Mutating an antibody Fv against acylphosphatase

The target is acylphosphatase from Planctomycetota: MQINNLYTINATFSGLVQGVGFRQSVLQIAQHFELKGRVKNLENGTVELIAEGYREKVDSFLKMVQNRFHNNITQLQVNVISSLGYVDYKIEY

The starting Fv, numbered sequentially along each chain: VH: QVQLQQSGPGLVKPSQTLSLTCTVAGGSIDDVYYSWSWIRQPAGKGLEWIGRIFDTEATDYNPSLKSRVTISVDTSKNQFSLRLSSVTAEDTAVYYCARHSVFNTNNHSGMDVWGKGTTVTVSS VL: AIRMTQSPSSLSASVGDRVTITCQASQDIRSSLNWYQQKPGKAPKLLIYVASKLQTGVPSRFSGSGFGTDFTFTISSLQPEDIATYYCQQLYSFPLTFGQGTKLEIK

The predicted pose of the binder on its target:
């Protein structure tokens, strides 16, 4: 079976990232790259996302998010994780 | 493994432009998991963040310097540069370039690789 | 800009002592705080990120804690090689700012 080509990240964005349209932009960009996962605000003021797809598409997605919100993002932390079985991309509340 | 190699003149006259270059060795400047910063430190004093650049040319500057500073990137040379115009004696400092790592395996969030520094003297 | 105030500005301690340095932010920065060590004539070295996480290769005698505006950096048992100036840095909002530094000396 062919799922060992999938690349999955957990990314946490710090800075002035809540209340600025960040999650909606992430959803839009993730859908453009046909990625699976989710994005949500955390109570500590950060935004956490999961993105899964081919490595090149995940990297392009992350680059586009950072470019669009570079003035808002002061720190970014990324972990490579195992697939979590998402079937679409969504905002979680 | 990744090293930052600084170059540029150490003596600059007042009102002129300070120009420094940082070359990334053992790694790539166009990696999505990094941004590239300049920091300075006057002798015996603290650290001041000047700004950062991404390989996409997106920049963020310290407002205290933004009218005089330009940070640029040349991905074909694996380099990023600092230009600071209209210098005065107050700009005398050691200037550092640094990599800001965003890739986290529990090890690499912050300015994790630094150049050795360039002492810049603005002499009247 | 967010001001970062370190205490004390300088400190003398004996080998084996527990050393504590504090850093106070002028506004809430959550956990977006790093600690650096700078030995004379050298570039700073990242020790701690996200207030409490230890950078790879950093000895376990170094630790950090805090959230919001008040942060603490601790050396559990001071070693001779720990003579340096220590800086905190906030990474919550631009411009990124450093504390003024704490110079640590051996008695």
């Amino acid at each position: 079976m062919q799922i060992n080509n999938l690349y999955t990240i957990n990314a946490t964005f710090s800075g002035l990232v809540q209340g600025v349209g960040f999650r909606q932009s992430v959803l839009q960009i993730a859908q453009h790259f046909e990625l699976k996962g989710r994005v949500k605000n955390l109570e500590n003021g950060t935004v956490e996302l999961i993105a899964e797809g081919y490595r090149e598409k995940v990297d392009s997605f992350l680059k586009m998010v950072q470019n669009r919100f570079h003035n808002n993002i002061t720190q970014l932390q990324v972990n490579v994780i195992s697939s979590l079985g998402y079937v679409d991309y969504k905002i979680e509340y | 493994q990744v090293q930052l190699q600084q170059s540029g003149p150490g003596l600059v006259k007042p009102s002129q432009t300070l120009s420094l270059t940082c070359t990334v060795a053992g790694g790539s400047i166009d990696d999505v998991y990094y941004s590239w910063s300049w920091i300075r430190q006057p002798a015996g004093k603290g650290l001041e963040w000047i700004g950062r650049i991404f390989d996409t040319e997106a920049t963020d500057y310290n407002p205290s310097l933004k009218s005089r500073v330009t940070i640029s990137v040349d991905t074909s040379k694996n380099q990023f540069s600092l230009r600071l115009s209209s210098v005065t004696a107050e700009d005398t400092a050691v200037y550092y370039c640094a990599r800001h790592s965003v890739f986290n395996t529990n090890n690499h969030s912050g300015m994790d690789v630094w150049g050795k520094g360039t002492t810049v003297t603005v002499s009247s | 800009a967010i001001r970062m105030t370190q205490s004390p500005s300088s400190l003398s301690a004996s080998v084996g002592d527990r050393v504590t340095i504090t850093c106070q932010a002028s506004q809430d920065i959550r956990s977006s705080l790093n600690w650096y060590q700078q030995k004379p004539g050298k570039a700073p070295k990242l020790l701690i990120y996200v207030a409490s996480k230890l950078q790879t290769g950093v000895p376990s005698r170094f630790s950090g804690s805090g959230f919001g505006t008040d942060f603490t950096f601790t050396i559990s048992s001071l070693q001779p090689e720990d003579i340096a100036t220590y800086y905190c840095q906030q990474l919550y909002s631009f411009p990124l700012t450093f504390g003024q530094g704490t110079k640590l000396e051996i008695k």

All structures here are computed, so every effect on binding is a prediction, not a measurement.

1. Heavy V102A. This CDR-H3 valine rests against target L76 and forms a backbone-to-backbone hydrogen bond with target V78. The variant is predicted to bind far better and becomes the template, the design on which further mutations are made. Alanine keeps both interactions, while light S32 loses its hydrogen bond to target Q75. These contacts do not explain the gain, though a smaller side chain may fit more easily where the backbones meet.

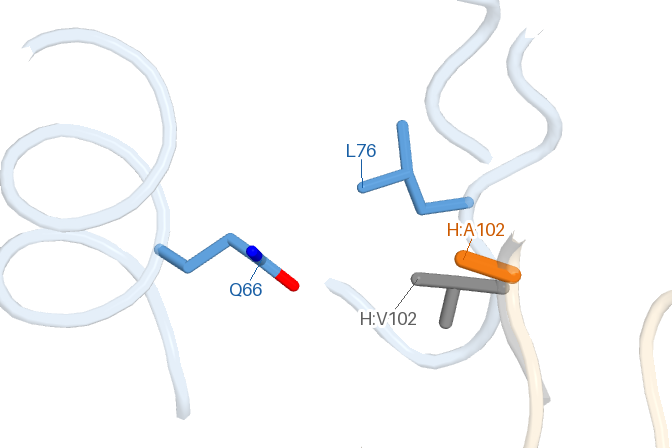
Heavy V102A near target Q66 and L76, with the old side chain gray, the new one orange and target residues blue. Only one of the repeated predictions is pictured each time, with dashes for its possible hydrogen bonds; the description keeps to bonds found in a majority of the models.

2. Heavy D60N. In CDR-H2, the aspartate lies against target H70 and hydrogen-bonds to target H70 and N71. The mutation is predicted to be helpful and joins the template. Asparagine keeps the packing and the N71 bond, and now bonds to the H70 backbone. Its amide can donate a hydrogen bond to a carbonyl, which a charged aspartate cannot, and this may be the advantage.

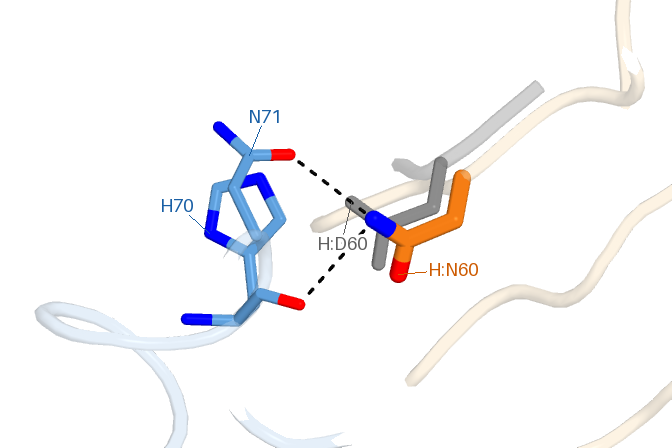
Heavy D60N beside target H70 and N71.

3. Light Y92L. This CDR-L3 tyrosine only grazes target G15 and T74. Predicted binding is about the same, so the template stays. Leucine settles against G15 and bonds to T74 through its backbone, but losses elsewhere, including the salt bridge from heavy D30 to target K63, may offset this.

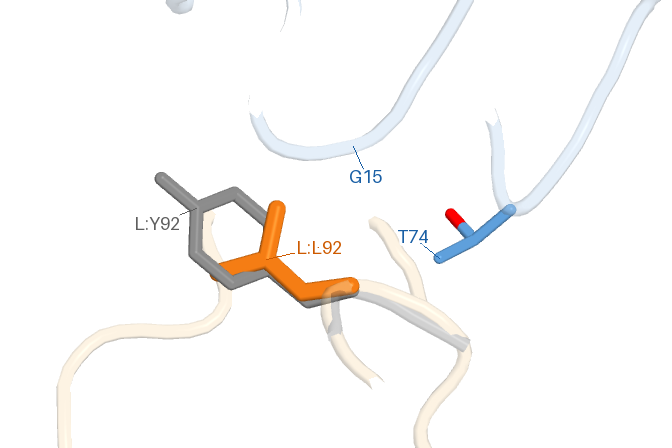
Light Y92L with target G15 and T74.

4. Heavy A102V. The alanine, which touches target L76 and pairs with the backbone of target V78, reverts to valine. This variant is predicted to bind far worse, and alanine is retained. Valine still touches L76, but the backbone bond is lost here. Its branched side chain probably crowds the target strand.

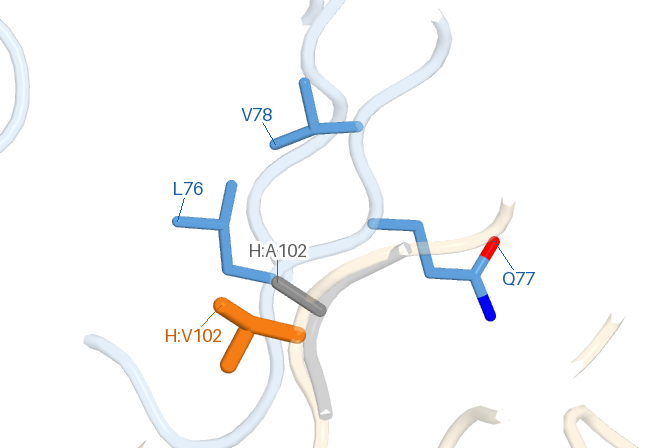
Heavy A102V alongside target L76, Q77 and V78.

5. Heavy R52A. From CDR-H2, the arginine hydrogen-bonds to the backbone of target H70, I73 and T74. Truncating it is predicted to be very harmful, and the template is unchanged. Alanine makes no lasting contact with the target. The likely cost is the loss of a long side chain that donates hydrogen bonds to backbone carbonyls.

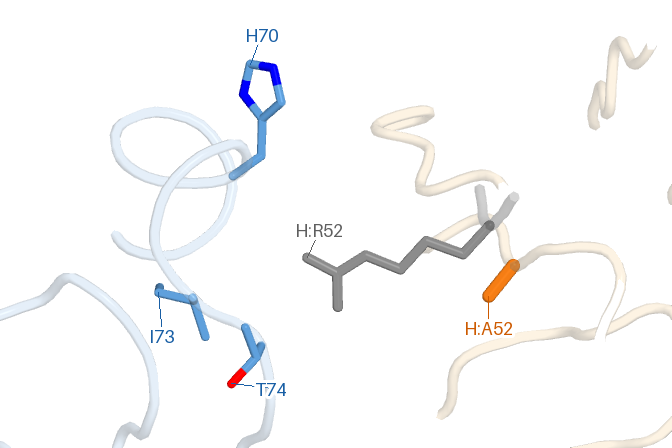
Heavy R52A facing target H70, I73 and T74.

6. Heavy A102M. Methionine replaces the alanine that meets target L76 and the backbone of target V78. The result is predicted to bind much worse and is set aside. Methionine keeps both interactions and also reaches target Q75, while heavy H100 loses its contact with Q75 and heavy R52 its bond to target T74. The added bulk seems to disturb the surrounding interface, so an extra contact need not be a gain.

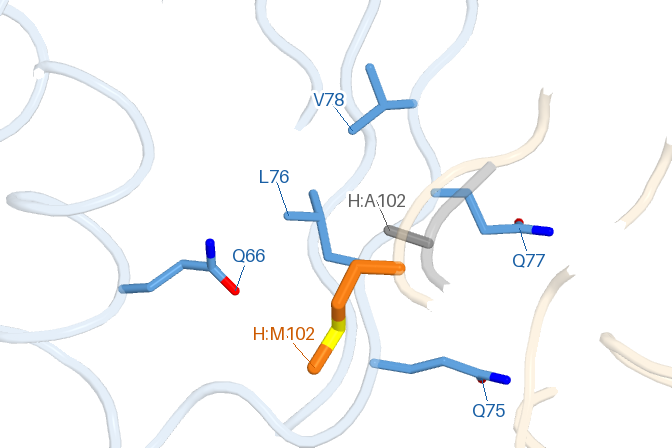
Heavy A102M among target Q66, Q75, L76, Q77 and V78.

7. Heavy R52F. An aromatic ring replaces the arginine that bonds to the target backbone at H70, I73 and T74. Binding is predicted to be far worse, so arginine stays. Phenylalanine merely brushes H70, and heavy N60 loses its bond to the H70 backbone. Together with the alanine result, this suggests that the site needs hydrogen-bond donors and that bulk is no substitute.

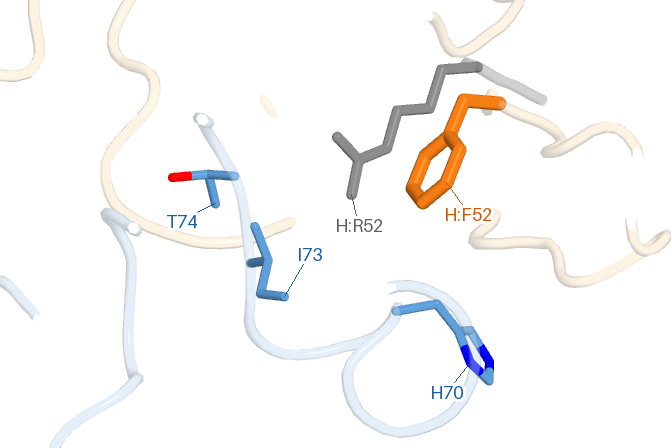
Heavy R52F with target H70, I73 and T74.

8. Heavy T59D. This CDR-H2 threonine has only glancing contact with target H70 and N71. The mutation is predicted to be harmless but brings no gain, and it is not kept. Aspartate is just as peripheral, which probably explains the tolerance, although nearby residues exchange some contacts.

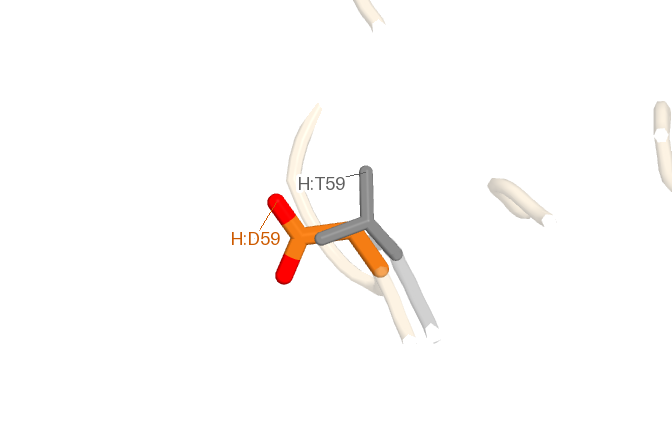
Heavy T59D, with no target residue close enough to be drawn.

9. Heavy A102Q. A longer, polar side chain replaces the alanine next to target L76 and V78. The variant is predicted to bind far worse and is dropped. Glutamine touches L76 and bonds to its backbone, but the backbone pairing with V78 disappears. Branched, flexible and polar replacements all fall well short of alanine, which points to limited space.

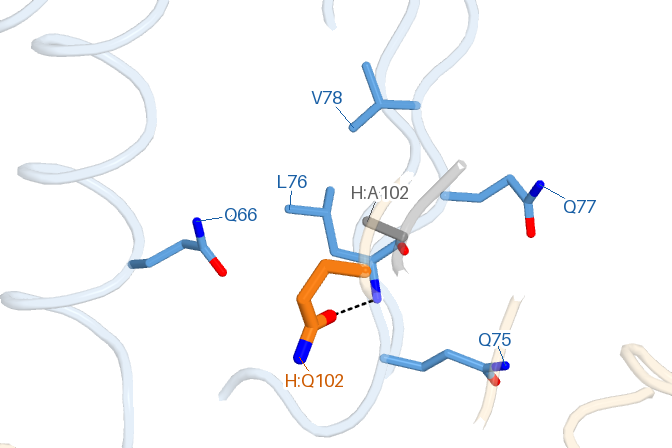
Heavy A102Q near target Q66, Q75, L76, Q77 and V78.

10. Heavy Y33K. This CDR-H1 tyrosine hydrogen-bonds to target Y7 and D59 and lays its ring against target L62 and V78. The mutation is predicted to be very harmful, and tyrosine remains. Lysine finds no stable partner, even with acidic D59 nearby. A flexible, charged chain is probably a poor match for this partly hydrophobic patch.

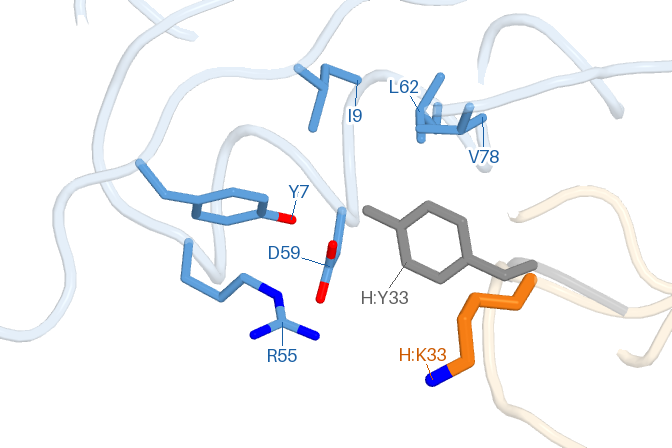
Heavy Y33K with target Y7, I9, R55, D59, L62 and V78.

11. Light L91Y. In CDR-L3, the leucine contacts target Q75, and its backbone bonds to target T74. This variant is predicted to bind better and becomes the template. Tyrosine preserves both interactions and extends to target S14. Hydrogen bonds also form from heavy H100 to target Q75 and from heavy N104 to target N79, though others are lost, including that from heavy Y33 to target D59. The ring may help by covering more of the target's strands.

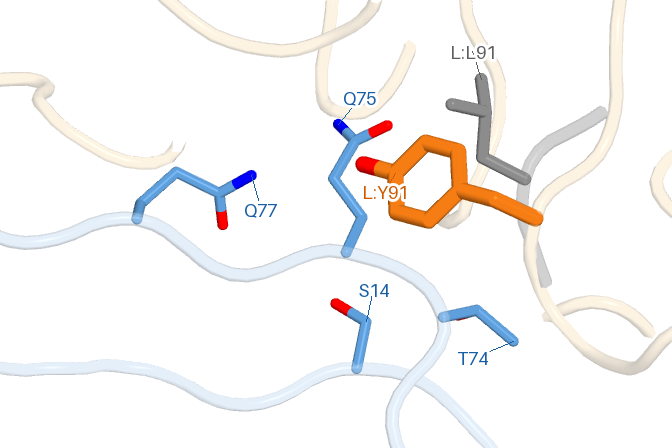
Light L91Y beside target S14, T74, Q75 and Q77.

12. Light Y91M. The newly placed tyrosine spans target S14 and Q75, with a backbone bond to target T74. With methionine the design is predicted to bind worse, so the template keeps tyrosine. Like leucine, methionine holds T74 and Q75 but misses S14, supporting the idea that the ring's reach matters.

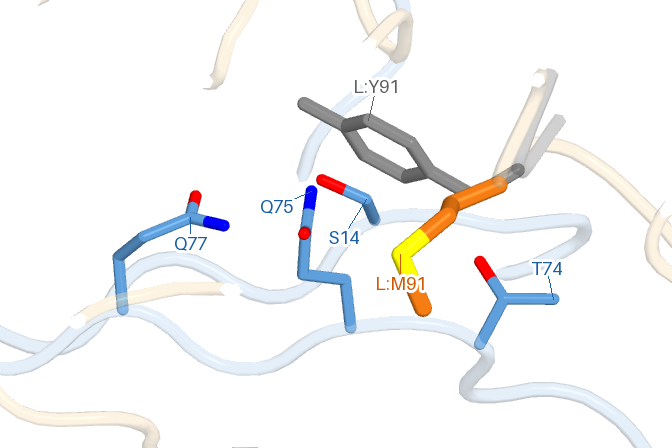
Light Y91M near target S14, T74, Q75 and Q77.

13. Heavy S35Y. This CDR-H1 serine has no consistent contact with the target. The variant is predicted to bind about as well as the template and is not adopted. Tyrosine hydrogen-bonds to target Q66 and lies against target Q66 and L76, while heavy T56 lets go of target K63 and N67. The gains and losses may cancel.

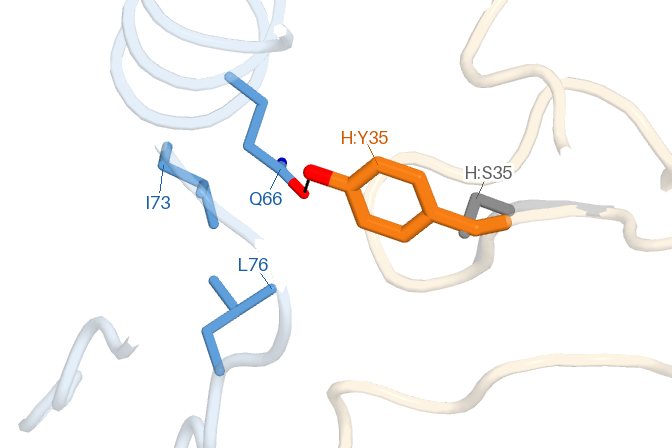
Heavy S35Y with target Q66, I73 and L76.

14. Light Y92K. In the current template, this tyrosine leans on target L16. The mutation is predicted to be neutral, leaving the template as it is. Lysine trades that contact for a hydrogen bond to the backbone of target G15. Since leucine is also tolerated, the position appears undemanding.

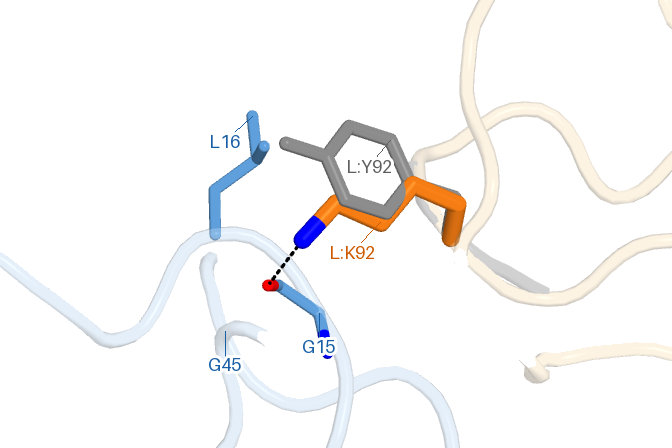
Light Y92K near target G15, L16 and G45.

15. Light S93G. This CDR-L3 serine also sits against target L16. Removing its side chain is predicted to be harmful, and serine is kept. Glycine loses L16 and only skims target T74, while light Y49 loses contact with target Q77. The missing contacts, or a more flexible loop, could account for the decline.

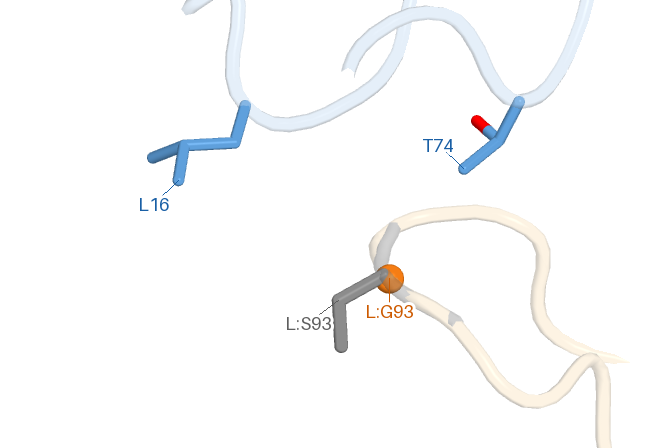
Light S93G beside target L16 and T74.

16. Heavy Y33G. The tyrosine now bonds to target Y7 and covers target L62 and V78. The variant is predicted to bind worse and is not carried forward. Glycine gives up these contacts, and its backbone bonds to target Q66 in place of heavy V32. As with lysine, losing the ring and its hydroxyl is the probable cause.

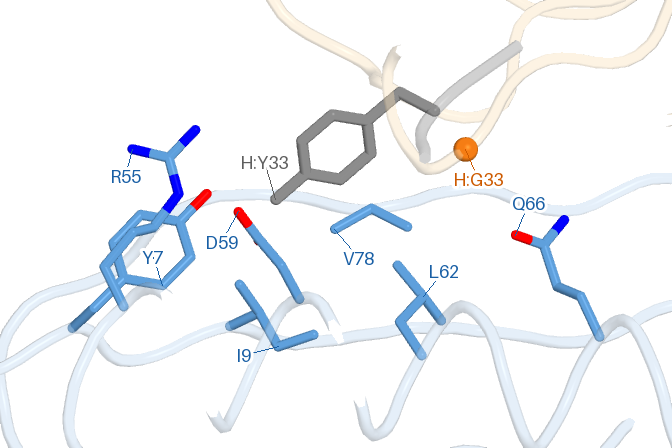
Heavy Y33G with target Y7, I9, R55, D59, L62, Q66 and V78.

The best design overall is variant 11, carrying heavy V102A + heavy D60N + light L91Y, and it is predicted to bind far better than the starting Fv.

Its sequence: VH: QVQLQQSGPGLVKPSQTLSLTCTVAGGSIDDVYYSWSWIRQPAGKGLEWIGRIFDTEATNYNPSLKSRVTISVDTSKNQFSLRLSSVTAEDTAVYYCARHSAFNTNNHSGMDVWGKGTTVTVSS VL: AIRMTQSPSSLSASVGDRVTITCQASQDIRSSLNWYQQKPGKAPKLLIYVASKLQTGVPSRFSGSGFGTDFTFTISSLQPEDIATYYCQQYYSFPLTFGQGTKLEIK

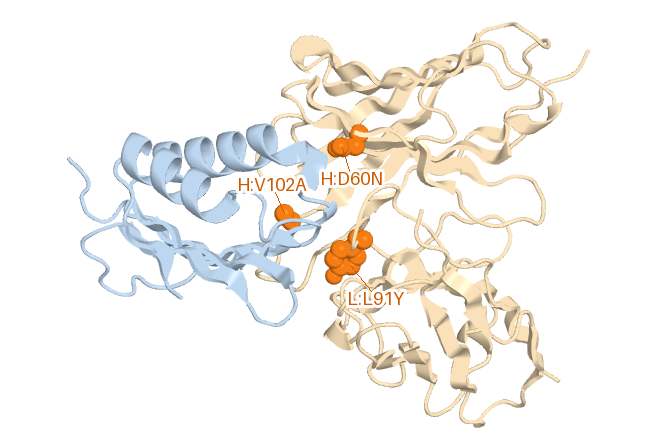
The final complex, with the target pale blue, the binder pale orange and side chains that differ from the start as orange spheres.

Against this target, the predictions favor a binder that follows the target strand from T74 to V80 closely and also engages the neighboring helical surface. Heavy 102, whose backbone pairs with target V78, should be small, with alanine the best residue tried. Hydrogen-bond donors are preferred opposite the target backbone around H70 and I73: arginine at heavy 52 and asparagine at heavy 60. Tyrosine is favored at heavy 33, against target Y7, L62 and V78, and at light 91, across target S14 and Q75. Serine is worth keeping at light 93, beside target L16.

The predictions argue against larger side chains at heavy 102, nonpolar replacements for heavy R52, removal of the ring at heavy 33 or light 91, and glycine at light 93. Heavy 35, heavy 59 and light 92 accept the mutations tried, but none of these improves predicted binding, even where new contacts form.